# A nanobody against a DUF2589 protein, side chain by side chain

Let's begin with the surface our nanobody covers: a patch of strands and neighbouring loops on a DUF2589 domain-containing protein, where hydrophobic and charged side chains lie close together.

The target sequence: MPVLDPIKAALTDHLQTLIKKMTIGSGNTQASSRDGGSGNPLFSKSVEIQRVDERTLSMTALFDSQLTTEQSISEVVLHGDNPLDTPAFRATFMPITKNTSNEVRVDILMEVR

The starting nanobody: QVQLVESGGGLVQAGGSLRLSCAASGFTFSRYEMAWYRQAPGKQRELVAAIDTNGIPDYADFVKGRFTISRGNAKNTVYLQMNSLSVEDTAVYYCATVVEIRGDEEEFYWGQGTQVTVSS

Co-folded model of the target and the binder:
């Protein structure tokens, strides 16, 4: 049974209240897939959330720290105010390099279906 | 310079106890949450326990009442009392914190780790 539109909107409202920060890290993607645990978190930042429609959130953070040595970024998690709490959502990806010469922008589009 | 130095690890028989300590410096200790993580061979690092600035703890489900995190703000030290240890608790245990470095960006800091080995 499809989820009705008013319920999708209510779920989307609730997600918007729960997600506060985004953490990026350098977890070992292959070891992580075997163990199922979180990787090696490095930086955390408040997420900017925009409501795209009744069932869709756009979540963005820009990591532009100039104090970081070169790091390999391969994971992102979404969580509440405390980065030390268990994350509510995690994704992994092919590593990208962050150093003092560049910025890392993460955009996540989340749709309640 | 943020520094976290763990101590108290070692070899212990199953069912035994250990107390880990983490001495912190280079930041205002009382203003930041502290945590213990562990990493077993071939596994990802995982949260064990965290303690907020008011001394309120939060524990991973696998702890099941066996471990107690505490902090001594006067001594800039966080502790992990580990009881009823089993071989599954064998890991390197890390002290960690998250410190604001610029604007709303925060960085994770880690100690060097202390080895805990539980023999059957």
């Amino acid at each position: 049974m499809p989820v009705l539109d008013p319920i999708k909107a209510a779920l989307t409202d609730h997600l918007q209240t729960l997600i506060k920060k985004m953490t990026i890290g350098s977890g070992n993607t292959q070891a992580s897939s075997r163990d199922g645990g979180s990787g090696n978190p490095l930086f955390s930042k408040s997420v900017e959330i925009q409501r795209v429609d009744e069932r869709t959130l756009s979540m963005t953070a820009l990591f532009d720290s100039q104090l970081t040595t070169e790091q390999s970024i391969s994971e992102v998690v979404l969580h509440g105010d405390n980065p030390l709490d268990t994350p509510a959502f995690r994704a992994t990806f092919m590593p990208i390099t962050k150093n003092t010469s560049n910025e890392v922008r993460v955009d996540i589009l989340m749709e309640v279906r | 310079q943020v520094q976290l130095v763990e101590s108290g690890g070692g070899l212990v028989q199953a069912g035994g106890s250990l107390r880990l300590s983490c001495a912190a410096s280079g930041f205002t200790f009382s203003r930041y949450e502290m945590a213990w993580y562990r990493q077993a061979p071939g596994k990802q690092r995982e949260l064990v326990a965290a303690i907020d600035t008011n001394g309120i703890p939060d524990y991973a489900d696998f702890v099941k009442g066996r471990f107690t995190i505490s902090r001594g703000n006067a001594k800039n030290t966080v502790y992990l009392q580990m009881n009823s240890l089993s071989v599954e608790d064998t890991a390197v245990y890390y002290c960690a914190t998250v410190v604001e470095i610029r604007g709303d960006e925060e960085e994770f800091y880690w100690g060097q780790g202390t080895q805990v080995t539980v023999s059957s």

Every structure and outcome we discuss is computed, so treat the effects as probable but untested. Numbering runs sequentially along each chain, without an antibody scheme. Each mutant alters the nanobody and is compared with the best design so far, which we call the template.

## 1. Arg102→Asn

We start in CDR3 with Arg102→Asn, and predicted affinity is essentially unchanged. Arginine forms a salt bridge and a backbone hydrogen bond with target Asp64, whereas asparagine hardly reaches it. Those contacts seem dispensable, though the template keeps its arginine.

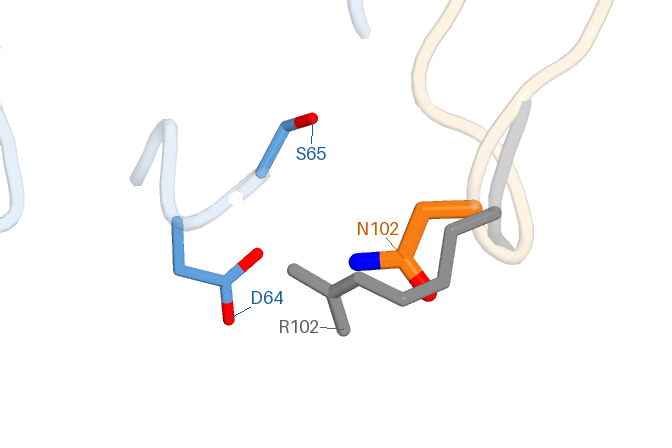
Arg102→Asn beside target Asp64 and Ser65, with the old side chain gray, the new one orange and target residues blue. Here and below, any dashes link polar atoms that lie close in one sampled model; the discussion ignores those that don't recur across predictions.

## 2. Asp104→Ser and Phe108→Met

Together, the CDR3 replacements Asp104→Ser and Phe108→Met are predicted to weaken binding. The aspartate rests against target Lys45, and the phenylalanine among target Thr23, Pro41, Leu42, Phe43 and Pro83. The mutant cannot be placed reliably, and we cannot divide the blame.

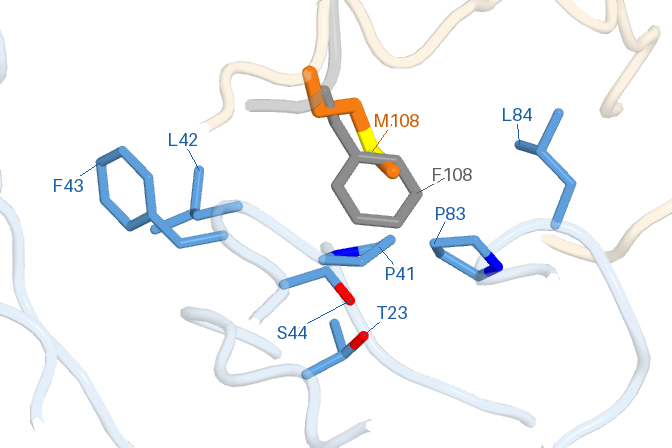
Phe108→Met overlaid on the template's pose, near target Pro41, Phe43 and Pro83.

## 3. Glu33→Lys and Phe108→Ser

Pair Glu33→Lys in CDR1 with Phe108→Ser, and predicted affinity decreases. In the template, the glutamate hydrogen-bonds to target Asn82 and touches Leu84. With a charge reversed and a ring removed, no dependable pose emerges, and either change could be responsible.

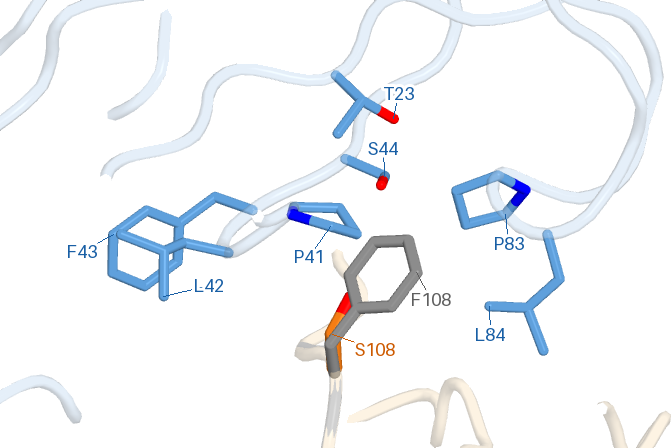
Phe108→Ser among target Thr23, Pro41, Phe43 and Pro83.

## 4. Glu105→Leu

Glu105→Leu, in CDR3, is predicted to strengthen binding. Glutamate hydrogen-bonds to the backbone of target Asp64 and Ser65, but brings its negative charge close to that aspartate. Leucine nestles against target Phe43, Phe63 and Leu67. Hydrophobic burial and relief from repulsion probably outweigh the lost bonds. This mutant becomes the template.

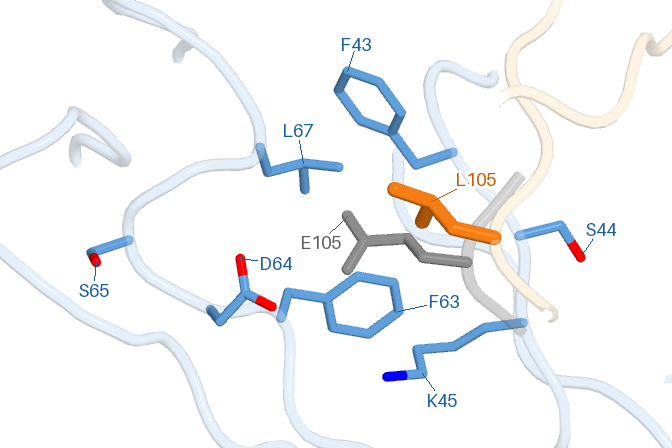
Glu105→Leu with target Phe43, Phe63, Asp64 and Leu67.

## 5. Glu33→Pro

With Glu33→Pro, predicted affinity increases. Proline trades the hydrogen bond to target Asn82 for packing and still touches target Leu84, although binder Tyr37 loses its contact with that leucine. A rigid, uncharged residue may suit this hydrophobic neighbour better. We carry Pro33 forward alongside Leu105.

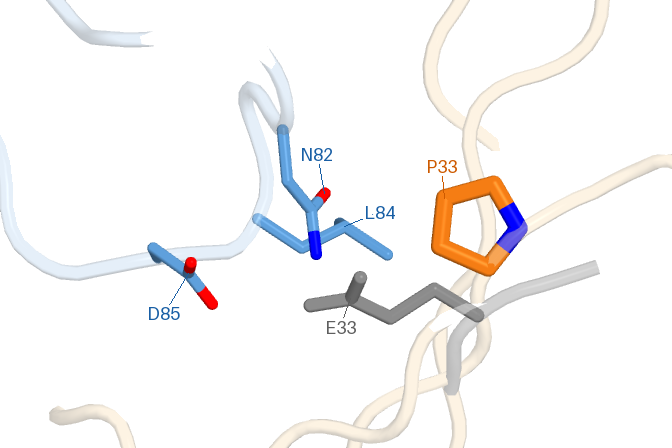
Glu33→Pro beside target Asn82, Leu84 and Asp85.

## 6. Val98→Ile

Back in CDR3, Val98→Ile lowers predicted affinity. Valine touches both Pro83 and Leu84 of the target, while isoleucine keeps only Pro83. One extra carbon apparently spoils a close fit.

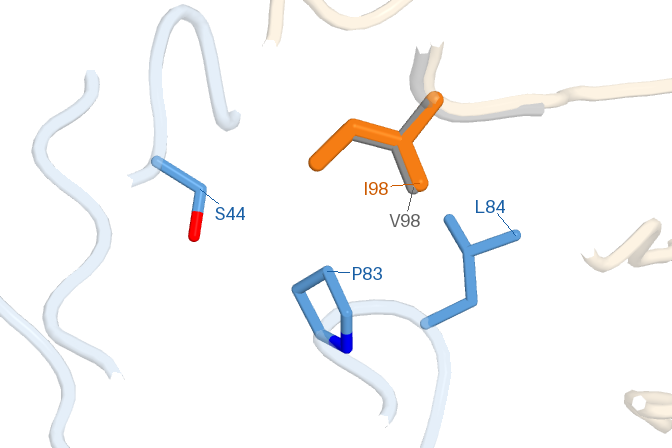
Val98→Ile near target Pro83 and Leu84.

## 7. Phe108→Tyr

Phe108→Tyr leaves predicted binding about level. Tyrosine retains most of the ring's packing and adds hydrogen bonds to target Thr23 and the Pro83 backbone. These may only repay the cost of taking a hydroxyl out of water. Phenylalanine stays.

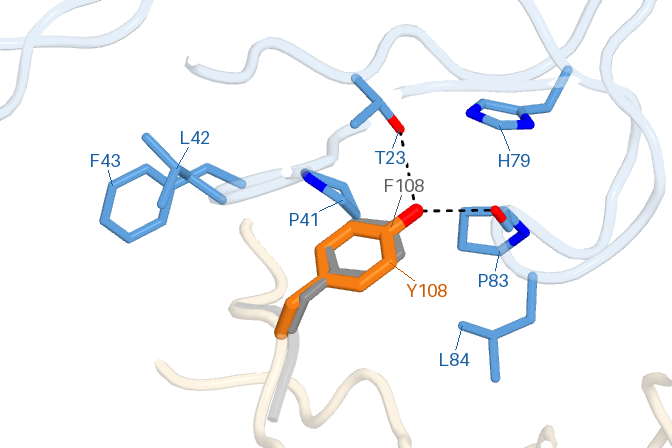
Phe108→Tyr among target Thr23, Pro41, Phe43 and Pro83.

## 8. Asp104→Ile

Predicted affinity decreases with Asp104→Ile. In the current template, the aspartate forms a salt bridge with target Lys45. Isoleucine still leans on that lysine but cannot pair with its charge, which suggests the charge matters.

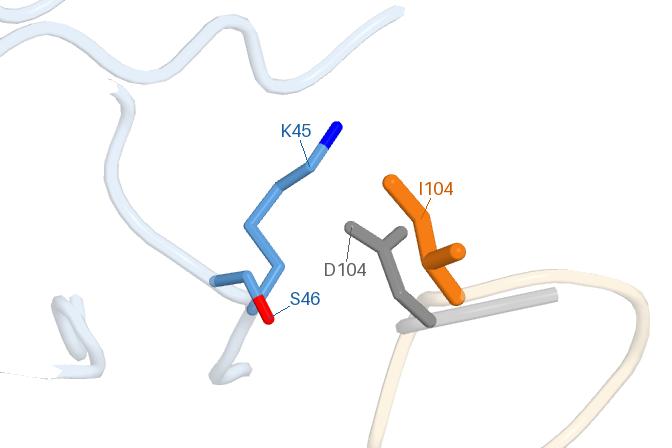
Asp104→Ile beside target Lys45 and Ser46.

## 9. Asp104→Tyr

At the same position, Asp104→Tyr is predicted to weaken binding sharply. Tyrosine also gives up the charge that pairs with target Lys45, and its bulk may add a penalty. Without a trustworthy pose, that remains a guess.

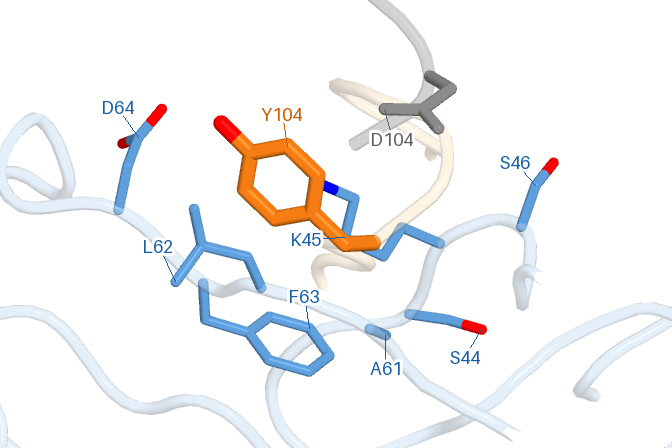
Asp104→Tyr overlaid on the template's pose, near target Lys45, Ser46 and Phe63.

## 10. Ala96→Trp

Ala96→Trp, at the base of CDR3, brings a large decrease in predicted affinity. Alanine only grazes target Leu84, while tryptophan presses on both it and Pro83. But notice the neighbours: binder Pro33 and Ala35 lose target Leu84, and Pro33 also loses Asn82. The big ring seems to prop the interface open.

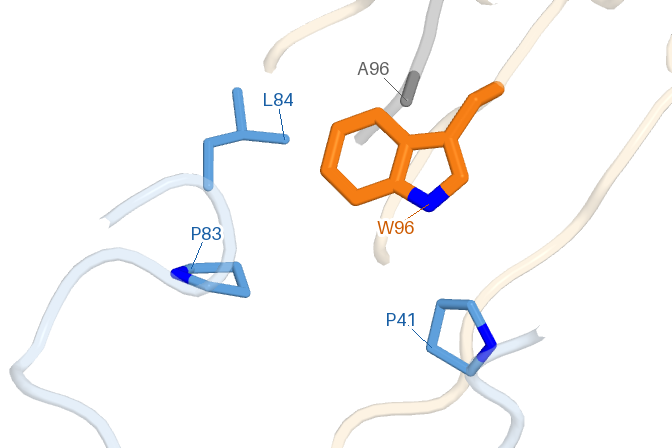
Ala96→Trp with target Pro41, Pro83 and Leu84.

## 11. Ala50→Lys

In CDR2, Ala50→Lys makes little difference to predicted affinity. Alanine scarcely meets target Asp85, whereas lysine forms a salt bridge with it. Meanwhile, binder Pro33 loses target Asn82, so gains and losses may cancel. We keep alanine.

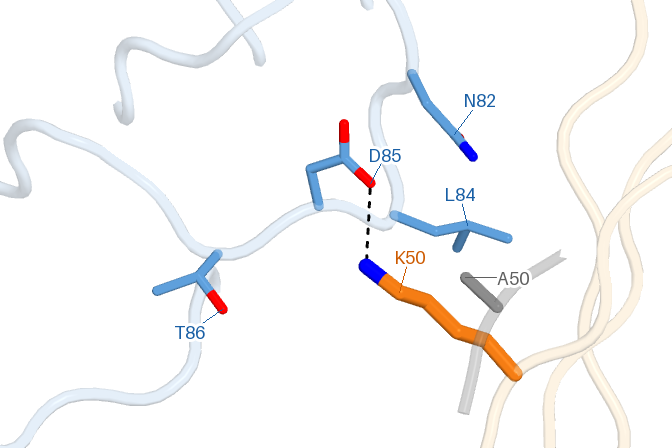
Ala50→Lys near target Asn82, Leu84 and Asp85.

## 12. Val98→Asn

The replacement Val98→Asn is predicted to weaken binding. Like isoleucine, asparagine holds on to target Pro83 and loses Leu84. Two different chemistries share one loss, which points to valine's fit against that leucine.

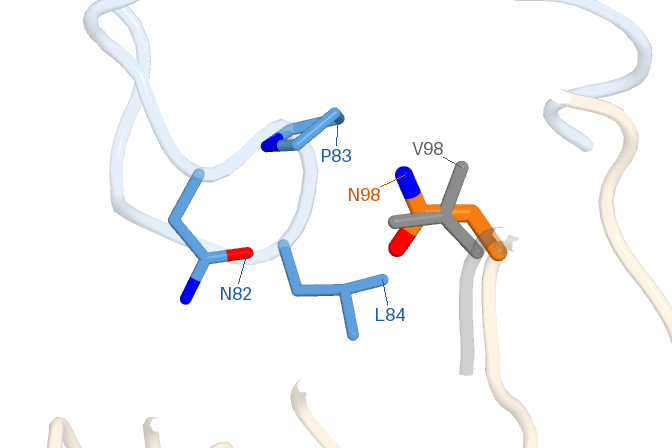
Val98→Asn beside target Asn82, Pro83 and Leu84.

## 13. Phe108→Val

Now take Phe108→Val: predicted affinity holds roughly steady. Valine sheds several of the ring's contacts but still touches target Pro41 and Leu42, keeping the backbone hydrogen bond to the latter. New framework contacts, binder Gln44 with target Gly39 and binder Leu47 with target Thr86, may compensate. The template is unchanged.

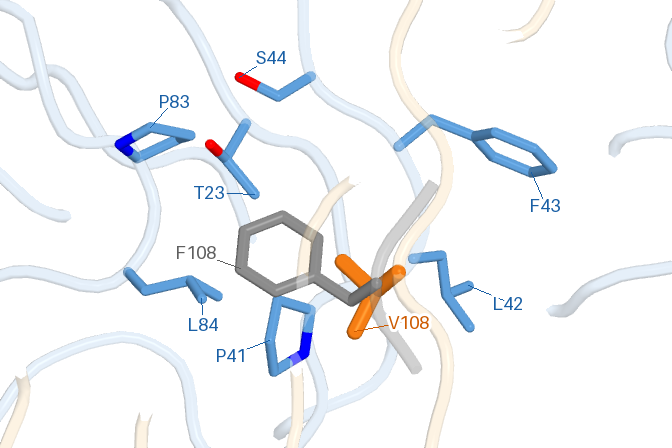
Phe108→Val among target Pro41, Leu42, Phe43 and Pro83.

## 14. Glu106→Thr

Glu106→Thr, in CDR3, decreases predicted affinity. The backbone hydrogen bond with target Ser44 survives, and threonine adds another bond there. What disappears is the salt bridge to target Lys21, the likely source of the loss.

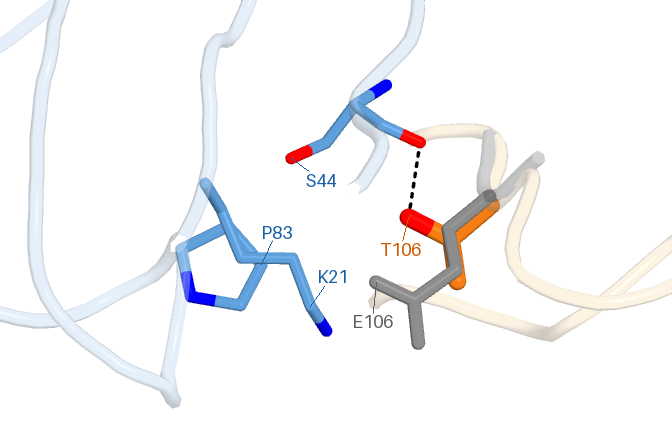
Glu106→Thr with target Lys21 and Ser44.

## 15. Asp58→Asn and Glu107→Lys

Combining Asp58→Asn in CDR2 with Glu107→Lys in CDR3 is predicted to strengthen binding. The aspartate sits near the like charge of target Asp85; asparagine hydrogen-bonds to it instead, and binder Ala50 now packs there too. Binder position 107 touches target Phe43 either way. Relieved repulsion is a plausible explanation, but neither replacement is tested alone. Both enter the template.

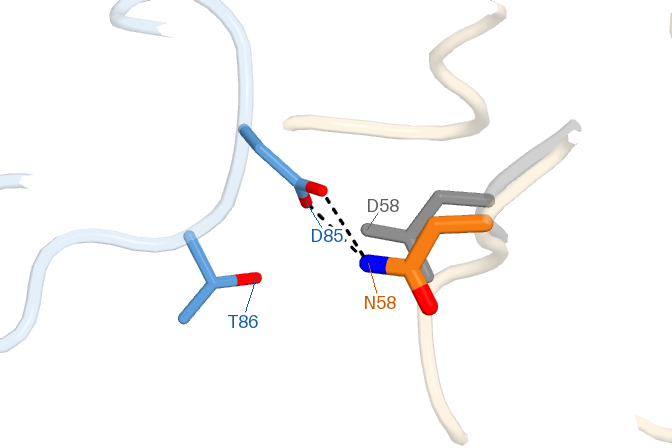
Asp58→Asn beside target Asp85 and Thr86.

## 16. Ala35→Val

With Ala35→Val in CDR1, predicted affinity falls. Either side chain touches target Leu84, but binder Tyr37 now loses a hydrogen bond to that leucine's backbone. Binder Pro33 and Leu47 also part from target Asn82 and Asp85, respectively. The added bulk probably nudges this target loop away.

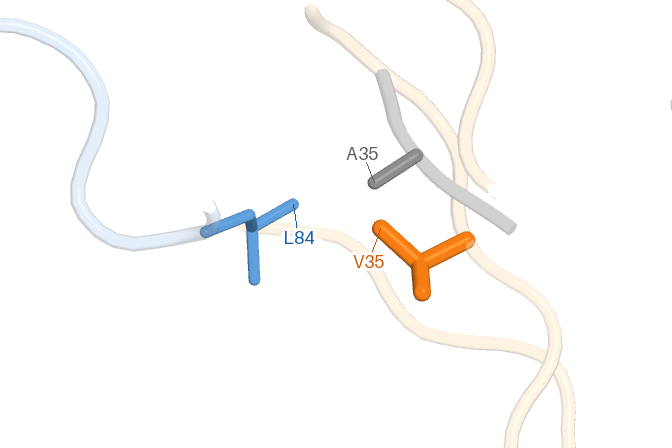
Ala35→Val against target Leu84.

## 17. Ala35→Trp and Lys107→Tyr

The mutant carrying Ala35→Trp and Lys107→Tyr is predicted to bind far more weakly. Tyrosine keeps the lysine's contact with target Phe43. Tryptophan reaches target Pro83 as well as Leu84, but binder Pro33, Tyr37 and Leu47 all lose contacts with that loop. Crowding would fit the valine result, although the tyrosine may contribute.

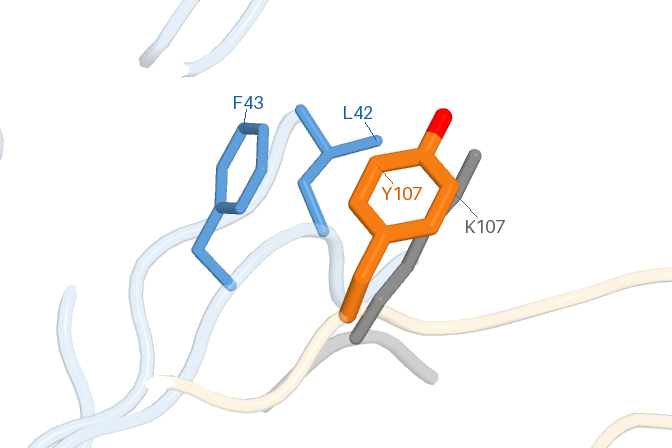
Lys107→Tyr near target Leu42 and Phe43.

## 18. Val98→Ser and Phe108→Met

Predicted affinity decreases when Val98→Ser accompanies Phe108→Met. Serine only brushes target Pro83 and Leu84, where valine packs. Methionine keeps the backbone bond to target Leu42 but covers less surface than the ring. The earlier single replacements make serine the stronger suspect, though this pair cannot settle it.

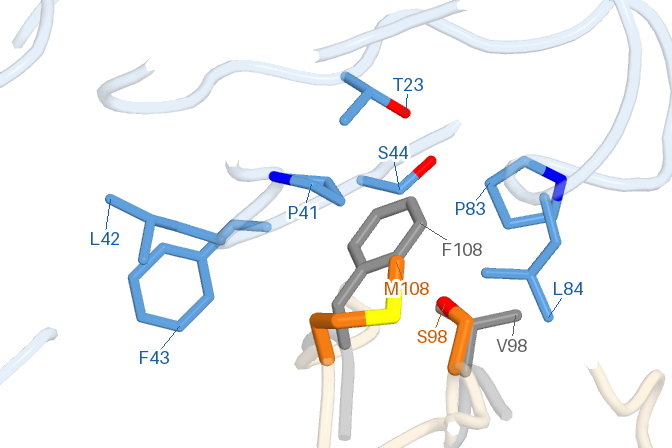
Val98→Ser and Phe108→Met with target Pro41, Leu42, Pro83 and Leu84.

## What this target wants

The top-ranked design is mutant 15, which carries Glu33→Pro, Asp58→Asn, Glu105→Leu and Glu107→Lys. Its predicted affinity is far higher than that of the starting nanobody, and its interface is modelled with moderate confidence.

Its sequence: QVQLVESGGGLVQAGGSLRLSCAASGFTFSRYPMAWYRQAPGKQRELVAAIDTNGIPNYADFVKGRFTISRGNAKNTVYLQMNSLSVEDTAVYYCATVVEIRGDLEKFYWGQGTQVTVSS

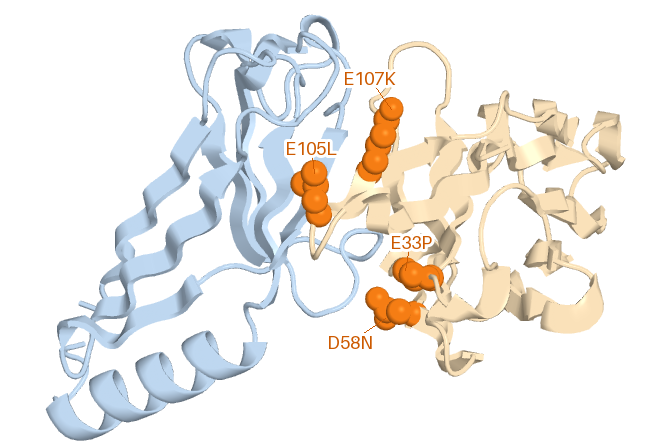
The whole final complex, with the target pale blue, the binder pale orange and side chains that differ from the start as orange spheres.

So what do the predictions favor? Along CDR3, they favor a hydrophobic residue at binder position 105, against target Phe43, Phe63 and Leu67, flanked by acids: binder Asp104 for target Lys45, and binder Glu106 for target Lys21. The binder backbone at 106 and 108 pairs with target Ser44 and Leu42. Position 108 accepts phenylalanine, tyrosine or valine, and position 102 can do without its salt bridge.

Around target Leu84, they favor compact, nonpolar binder residues: Pro33, Ala35, Ala96 and Val98. Facing target Asp85, they favor a neutral hydrogen-bonding residue at binder position 58, at least together with Lys107.

The things to avoid in the binder are extra bulk at 35 or 96, losing valine's fit at 98, removing the acids that meet the target's lysines, and placing acids beside target Asp64 or Asp85. And judge each new contact by what its neighbours give up, since an added bond or a larger ring need not raise predicted affinity.